Changing a nanobody against a Megasphaera relaxase domain protein

Target, a Relaxase/Mobilisation nuclease domain-containing protein from Megasphaera: MSILKFVDRTPKTISQMYTYLTDPEKTDIGGIFGIGINPRMAVEEMNFAQLVYYRDKLEHPYIQIIFSFDKNLVLSLATLRKICMEIGYVLMPDERQVLGTIHYKETNHIHCHYILNYVGIQGNLYRQKYSVKYYKGKRLIT

Starting nanobody: EVQLVESGGGVVQPGGSLRLSCVASRIIFSTSSMAWYRQTPGNQRDWLATILSNGALVYADSVKGRFTVSRDNAKNTVYLQMNSLRPEDTALYYCRDNNYAYWGQGTLVTVSS

Folding the sequences together gives this model.
């Protein structure tokens, strides 16, 4: 069974999370993607979106969600990225910037970290739309 | 203390096939995540594939459809089946144990006519 985890709040900035999640021992350019952002500029673009809506002093500037694959998947990296991007669209409650990082190299688990900007495209703050039970009950298309 | 020994390398013509093996000792292989990499002179090691203890497998796009990875936990062995080999596949091939961060010595594959 695949595992979905909404990560408890952490004191890390978006920049610190980016550095942590893009560790070249865990991932590479092929495992990093963006929804509504250029992934190479994710920190700047997410911070700028917060600044535009006067939300640049948020205590918790992002939400982290982890999706872990628990089955005998056999996929190319490109296919895995497509699946992870589709999951990212399912996970976001409304239109907002998402950074996805797939850990697939030196890892004991194939998983994707999603960093969702707490500020949406319309300036709205994140609000979890569906319960974790809803996401676990919904069969995510692979 | 941990030992990973690759074998099965050699010289092969373009379009040919080779099967590499990596035998592990002094690790708990049944719970280890294993990987294949390759390296050409003067370059960093290129990741090729990761195979988890549960059999989950991710391949680099460059070897999609040509390389297959499998493992035999009873023999503490991970395999790399390489088909449709090209001159660009000429490299030193390494296996890696991701749990203990150990590398094998490598086995040389040369693809030339």
């Amino acid at each position: 069974m695949s595992i979905l985890k909404f990560v408890d709040r952490t004191p890390k900035t978006i920049s610190q999370m980016y550095t942590y999640l893009t560790d070249p021992e865990k991932t590479d350019i092929g495992g990093i993607f963006g929804i509504g952002i250029n992934p190479r500029m994710a920190v700047e673009e997410m911070n700028f979106a917060q600044l535009v809506y006067y939300r640049d002093k948020l205590e918790h500037p992002y939400i982290q969600i982890i999706f872990s694959f628990d089955k005998n998947l056999v996929l190319s990296l490109a296919t895995l990225r497509k699946i992870c991007m589709e999951i990212g669209y399912v996970l976001m409650p409304d239109e907002r910037q998402v950074l996805g990082t797939i850990h697939y190299k030196e890892t004991n688990h194939i998983h994707c970290h999603y960093i969702l900007n707490y500020v949406g495209i319309q300036g709205n703050l994140y609000r979890q739309k569906y319960s974790v039970k809803y996401y676990k009950g919904k069969r995510l298309i692979t | 203390e941990v030992q990973l020994v690759e074998s099965g390398g050699g010289v092969v013509q373009p379009g040919g096939s080779l099967r590499l093996s990596c035998v592990a000792s002094r690790i708990i292989f049944s719970t280890s995540s294993m990987a294949w990499y390759r390296q050409t002179p003067g370059n960093q090691r290129d990741w090729l594939a990761t195979i988890l203890s549960n059999g989950a497998l991710v391949y680099a796009d460059s070897v999609k459809g040509r390389f297959t990875v499998s493992r035999d936990n009873a023999k503490n062995t991970v395999y790399l089946q390489m088909n449709s080999l090209r001159p660009e596949d000429t490299a030193l091939y390494y296996c890696r144990d991701n749990n203990y961060a150990y590398w094998g010595q490598g086995t040389l594959v040369t693809v030339s006519s």

The nanobody lays its CDR2 along the target strand L73 to S76, beside helix residues L77, A78 and L80. Parts of its framework and all three CDRs meet the target loop Y104 to I110. Numbering runs sequentially along each chain, with no antibody scheme.

Every structure and effect on binding here is computed, and none is measured. Each variant is built on and compared with the parent, the best design so far.

1. Q: In binder CDR2, G55 and A56 only graze the target around N72 and L73. With G55T+A56T, does predicted binding drop? A: No, it climbs, and this variant becomes the parent. T56 hydrogen-bonds to the backbone of target K71 and L73 and rests against L73, while T55 stays peripheral. Binder V58 and Y59 also settle against target L75. Threonine offers both a hydroxyl and a methyl, which probably suits this edge of the strand, though neither change is tested alone.

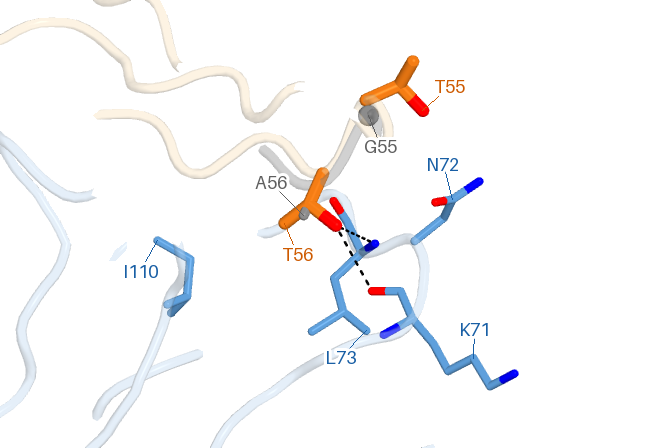
G55T+A56T near target K71, N72 and L73, with old side chains gray, new ones orange and target residues blue. Each close-up shows one of several predicted models, with close polar atoms joined by dashes; the text goes by what most predictions agree on, which may be fewer bonds.

2. Q: Binder L52 lies against target N108, H109 and I110. Binder L57 covers target V74 and pairs its backbone with L73 and L75. Does L52I+L57I favour or disfavour binding? A: It favours predicted binding and is carried forward. The isoleucines keep the same partners. Binder T55 now forms backbone hydrogen bonds with target N72 and L73, while T56 loses its hold. Beta-branched residues prefer an extended backbone, which may help the strands pair.

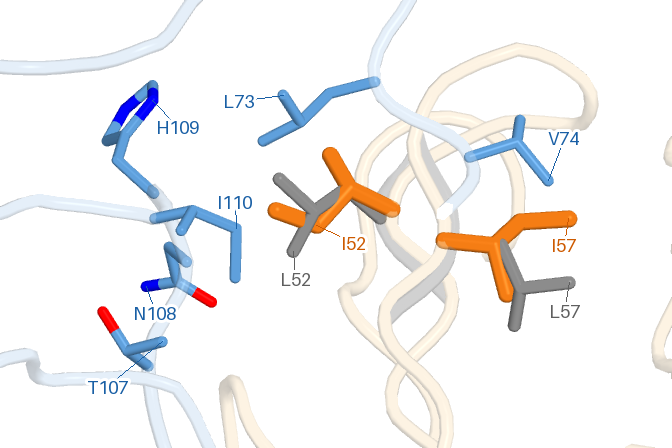
L52I+L57I beside target L73, V74 and N108 to I110.

3. Q: Binder I57 covers target V74, and CDR3 residue N98 touches target E106 and hydrogen-bonds to the K105 backbone. Could you say whether I57T+N98T is favourable? A: No, it is predicted to be strongly unfavourable. T57 keeps the backbone pairing but loses V74. T98 gives up the K105 bond for contacts with T107 and N108. The new polar contacts apparently cannot make up for these losses.

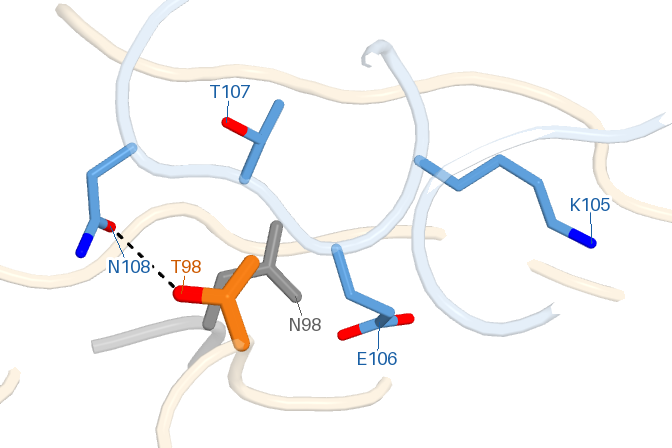
N98T among target K105, E106, T107 and N108.

4. Q: Binder I52 meets target N108 to I110, while T56 merely brushes D70 to V74 and I110. Does modelled binding drop with I52L+T56I? A: Yes, it drops. I56 reaches target D70 and K71, but both L52 and binder S33 lose touch with N108. Placing a hydrocarbon beside charged residues may gain little, and the fit against the loop seems looser.

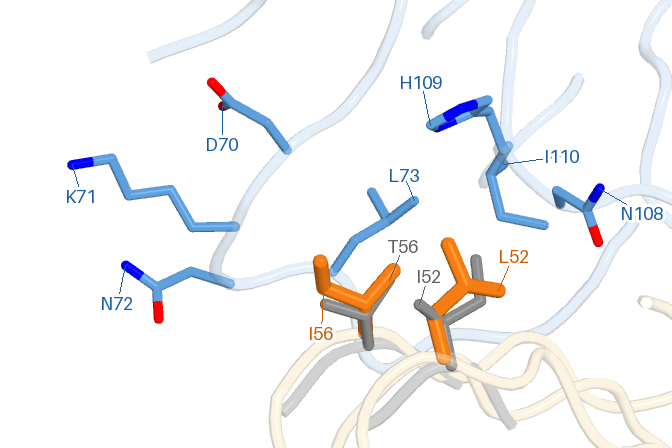
I52L+T56I between target D70 to L73 and N108 to I110.

5. Q: Binder T50 hydrogen-bonds to the backbone of target Y104 and K105, and I52 sits against N108 to I110. Does T50D+I52L favour or disfavour binding? A: It heavily disfavours predicted binding, and no reliable complex emerges. Earlier designs dock with L52, so suspicion falls on D50. Aspartate would bury a charge and lacks threonine's hydroxyl to donate to a backbone carbonyl.

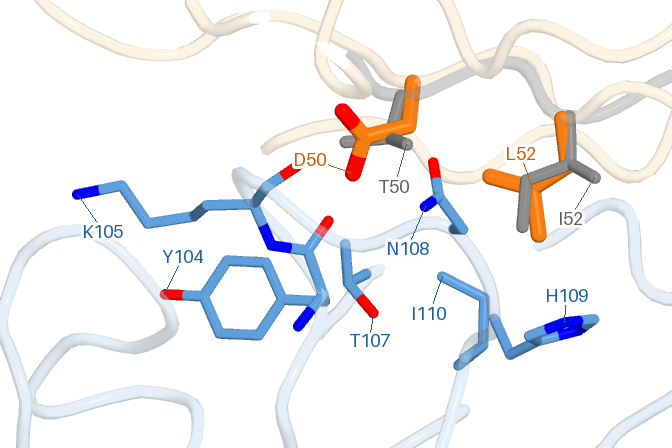
T50D+I52L laid onto the parent's pose, near target Y104, K105 and N108 to I110.

6. Q: Binder T56 has only glancing contacts, and I57 pairs with the target strand over V74. Is T56G+I57L a favourable change? A: No, the prediction is unfavourable. L57 keeps its partners, but binder T55 loses its backbone pairing with target N72 and L73, and V58 leaves L75. New contacts with target K71 and N72 do not compensate. Removing beta-branching at adjacent positions may make the strand less orderly.

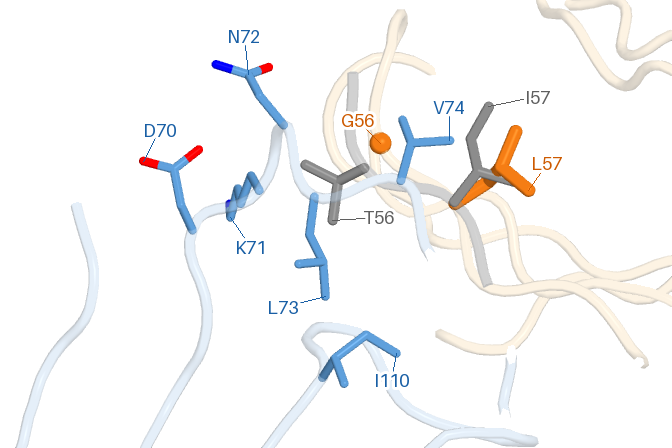
T56G+I57L along target D70 to V74.

7. Q: Binder V58 nestles among target L75, L77, L80 and I110, and Y59 pairs its backbone with L75 and L77. Judging V58A+Y59W, does expected binding drop? A: Yes, steeply, and the nanobody's placement becomes uncertain. Alanine probably underfills the hydrophobic patch, while tryptophan may crowd the strand. Either could be responsible.

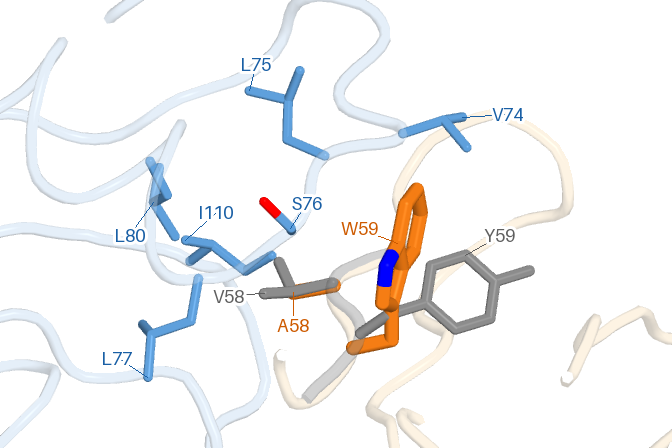
V58A+Y59W beside target V74 to L77, L80 and I110.

8. Q: Binder T50 bonds to the target backbone at Y104 and K105, whereas N54 hardly reaches target V74. Does T50L+N54Q favour or disfavour binding? A: It greatly disfavours modelled binding, leaving no trustworthy arrangement. Leucine is larger than threonine and its side chain cannot hydrogen-bond. That seems a likelier cause than lengthening the peripheral N54.

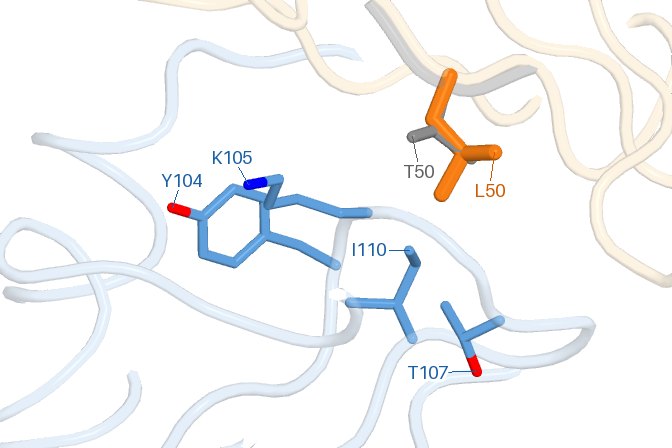
T50L laid onto the parent's pose, near target Y104, K105, T107 and I110.

9. Q: Binder T50 holds the target loop at Y104 and K105, and Y59 holds the strand's end at L75 and L77. Would you call T50R+Y59N favourable? A: No, it is predicted to be far worse, with no dependable docking. Arginine can donate hydrogen bonds but is probably too long for threonine's place. Asparagine is also less inclined to form a strand than tyrosine.

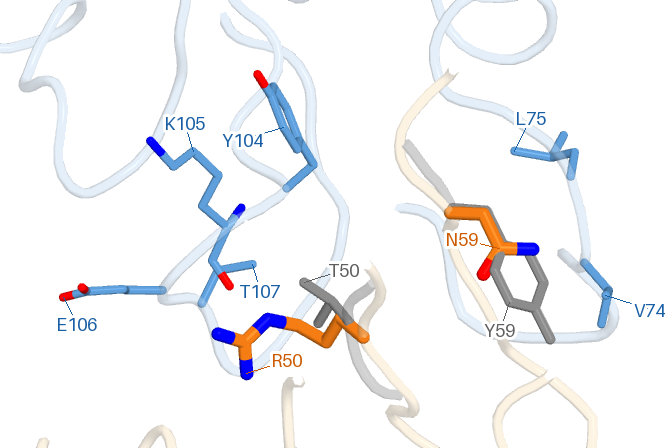
T50R+Y59N laid onto the parent's pose, near target V74, L75 and Y104 to T107.

10. Q: Binder I52 spans target N108, H109 and I110, and Y59 makes backbone bonds to L75 and L77. Under I52V+Y59L, does predicted binding drop? A: Yes, it drops. V52 retains only I110, suggesting that valine is too short to cover the loop. L59 preserves the backbone bonds, so these do not require tyrosine, although binder K64 loses contact with target L75.

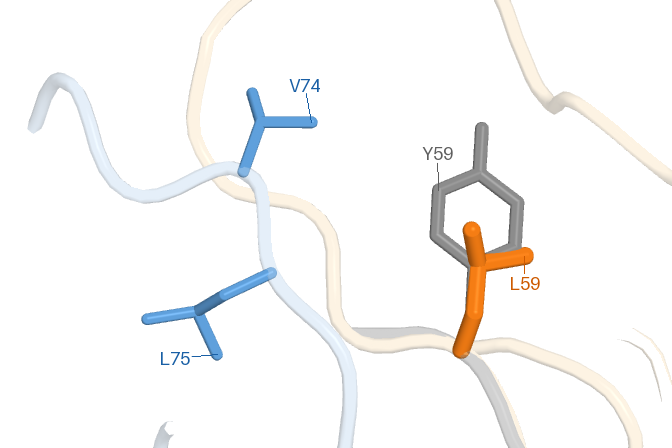
Y59L next to target V74 and L75.

11. Q: Binder T50 hydrogen-bonds with target Y104 and K105, and Y59 with L75 and L77. Does T50Y+Y59F favour or disfavour binding? A: It sharply disfavours computed binding, and the complex cannot be placed with confidence. Y59F removes only a hydroxyl, so Y50 is the likelier problem. Its ring would take up more room and carry its own hydroxyl far beyond threonine's position.

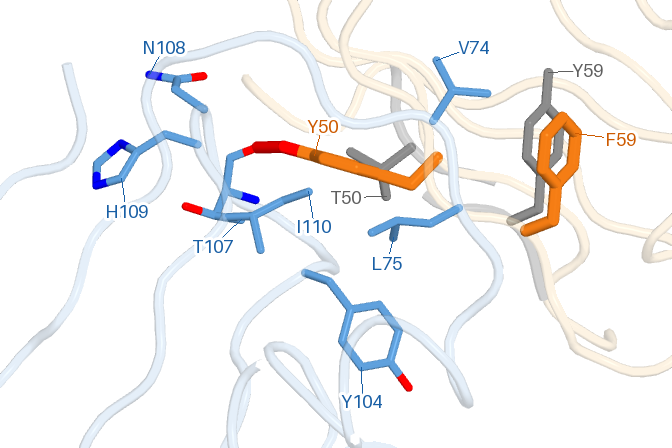
T50Y+Y59F near target V74, L75, Y104 and T107 to I110.

12. Q: In binder CDR3, R96 lies against target E106 and forms a salt bridge with it, while Y100 has no lasting target contact. Could you say whether R96K+Y100R is favourable? A: Yes, it is predicted to be favourable, and it becomes the parent. K96 forms salt bridges with target E25 as well as E106. R100 makes no persistent contact. Lysine's reach to both glutamates is a plausible reason, though the extra positive charge at 100 may contribute.

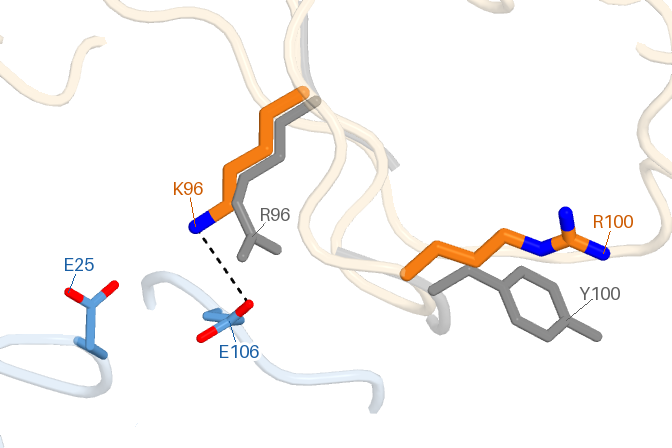
R96K+Y100R with target E25 and E106.

13. Q: Binder S33, in CDR1, hydrogen-bonds to the target T107 backbone and touches N108. Binder I57 covers target V74. Does expected binding drop with S33N+I57W? A: Yes, severely, and no convincing complex is found. Both replacements are larger, so crowding against the loop or the strand is plausible, but their effects cannot be separated.

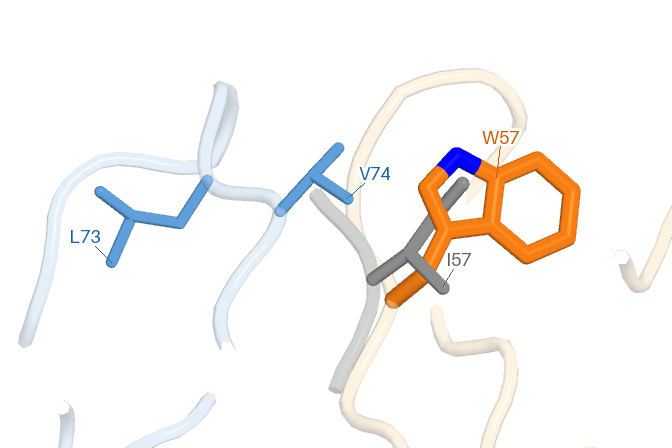
I57W beside target L73 and V74.

14. Q: Binder T55 leans on target N72 and pairs its backbone with L73, while CDR3 residue A101 just skims target E106. Does T55G+A101D favour or disfavour binding? A: It strongly disfavours predicted binding. G55 lets go of the strand, although binder T56 regains its bonds to target K71 and L73. D101 puts a negative charge near E106, and binder S33 loses its bond to target T107. Charge repulsion and a more flexible CDR2 probably both hurt.

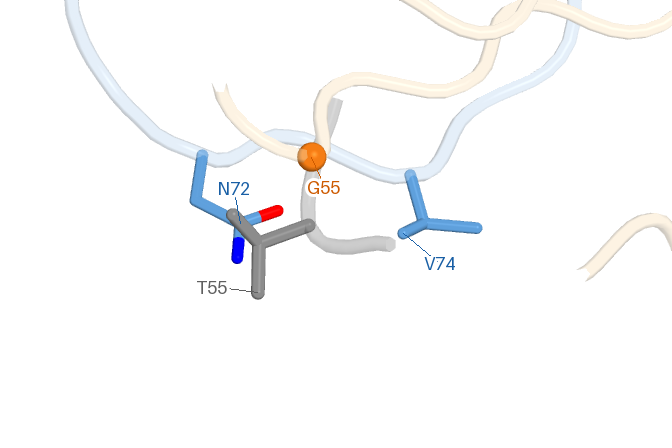
T55G near target N72 and V74.

15. Q: Binder S33 sits against target T107 and N108, and V58 against L75, L77, L80 and I110. Is S33Y+V58Q a favourable change? A: No, it is predicted to be very unfavourable, and the docking is unreliable. Glutamine would bring a polar amide into a hydrophobic patch, and tyrosine may not fit where serine approaches the target backbone.

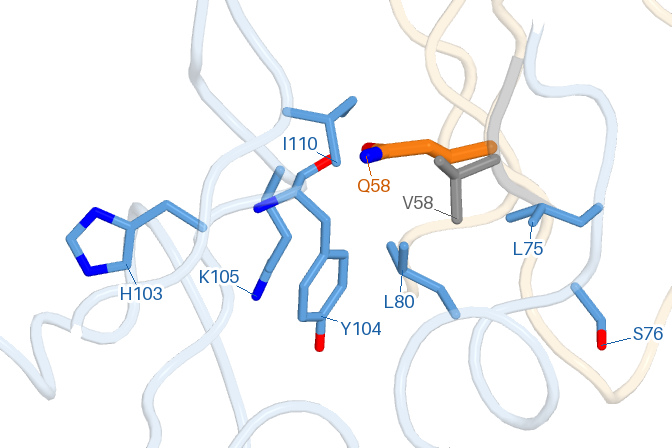
V58Q laid onto the parent's pose, among target L75, L80, Y104 and I110.

16. Q: Binder T55 contacts target N72 and L73, and V58 fills the patch formed by L75, L77, L80 and I110. With T55G+V58L, does modelled binding drop? A: Yes, by a wide margin, and no credible placement remains. Other designs with G55 still dock, which points toward L58 or the combination. Leucine is hydrophobic too, so size and branching probably matter here.

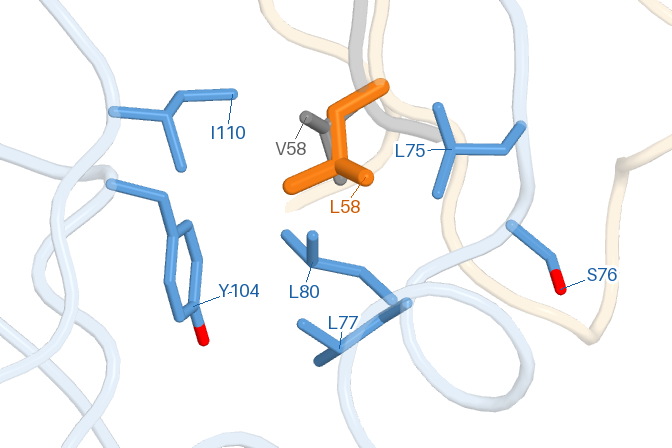
V58L among target L75, L77, L80, Y104 and I110.

The best design is variant 12, which carries L52I+G55T+A56T+L57I+R96K+Y100R and is predicted to bind far better than the start.

Its sequence: EVQLVESGGGVVQPGGSLRLSCVASRIIFSTSSMAWYRQTPGNQRDWLATIISNTTIVYADSVKGRFTVSRDNAKNTVYLQMNSLRPEDTALYYCKDNNRAYWGQGTLVTVSS

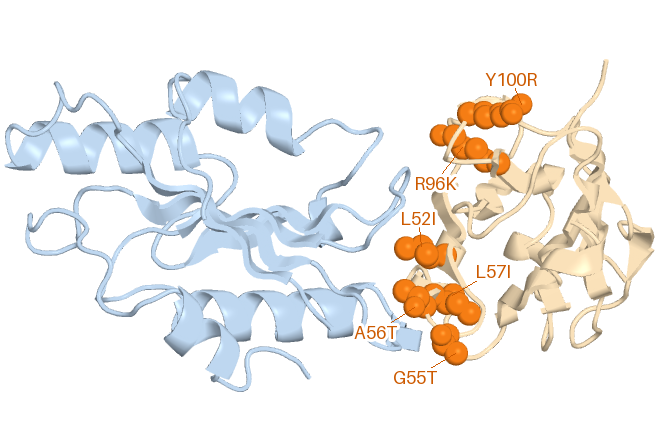
The whole final complex, with the target pale blue, the binder pale orange and side chains that differ from the start as orange spheres.

So what does this target want? Since the changes come in pairs, individual preferences are inferences. The predictions favour a CDR2 that pairs its backbone with target L73 to L77, with beta-branched T55, T56 and I57 followed by Y59. They favour valine at binder 58 for the patch of target L75, L77, L80 and I110, and isoleucine at 52 to span target N108 to I110.

Against the target loop's backbone, they favour small hydroxyl side chains at binder 33 and 50, and asparagine at 98. Lysine at 96 suits target E25 and E106. Framework W47, D61 and K64 also contact the target around L77 but are never varied.

The predictions argue against replacing T50 or V58, since every variant that does so loses a reliable complex. They also discourage larger residues at binder 33, tryptophan or threonine at 57, glycine at 55 or 56, and negative charge near target E106.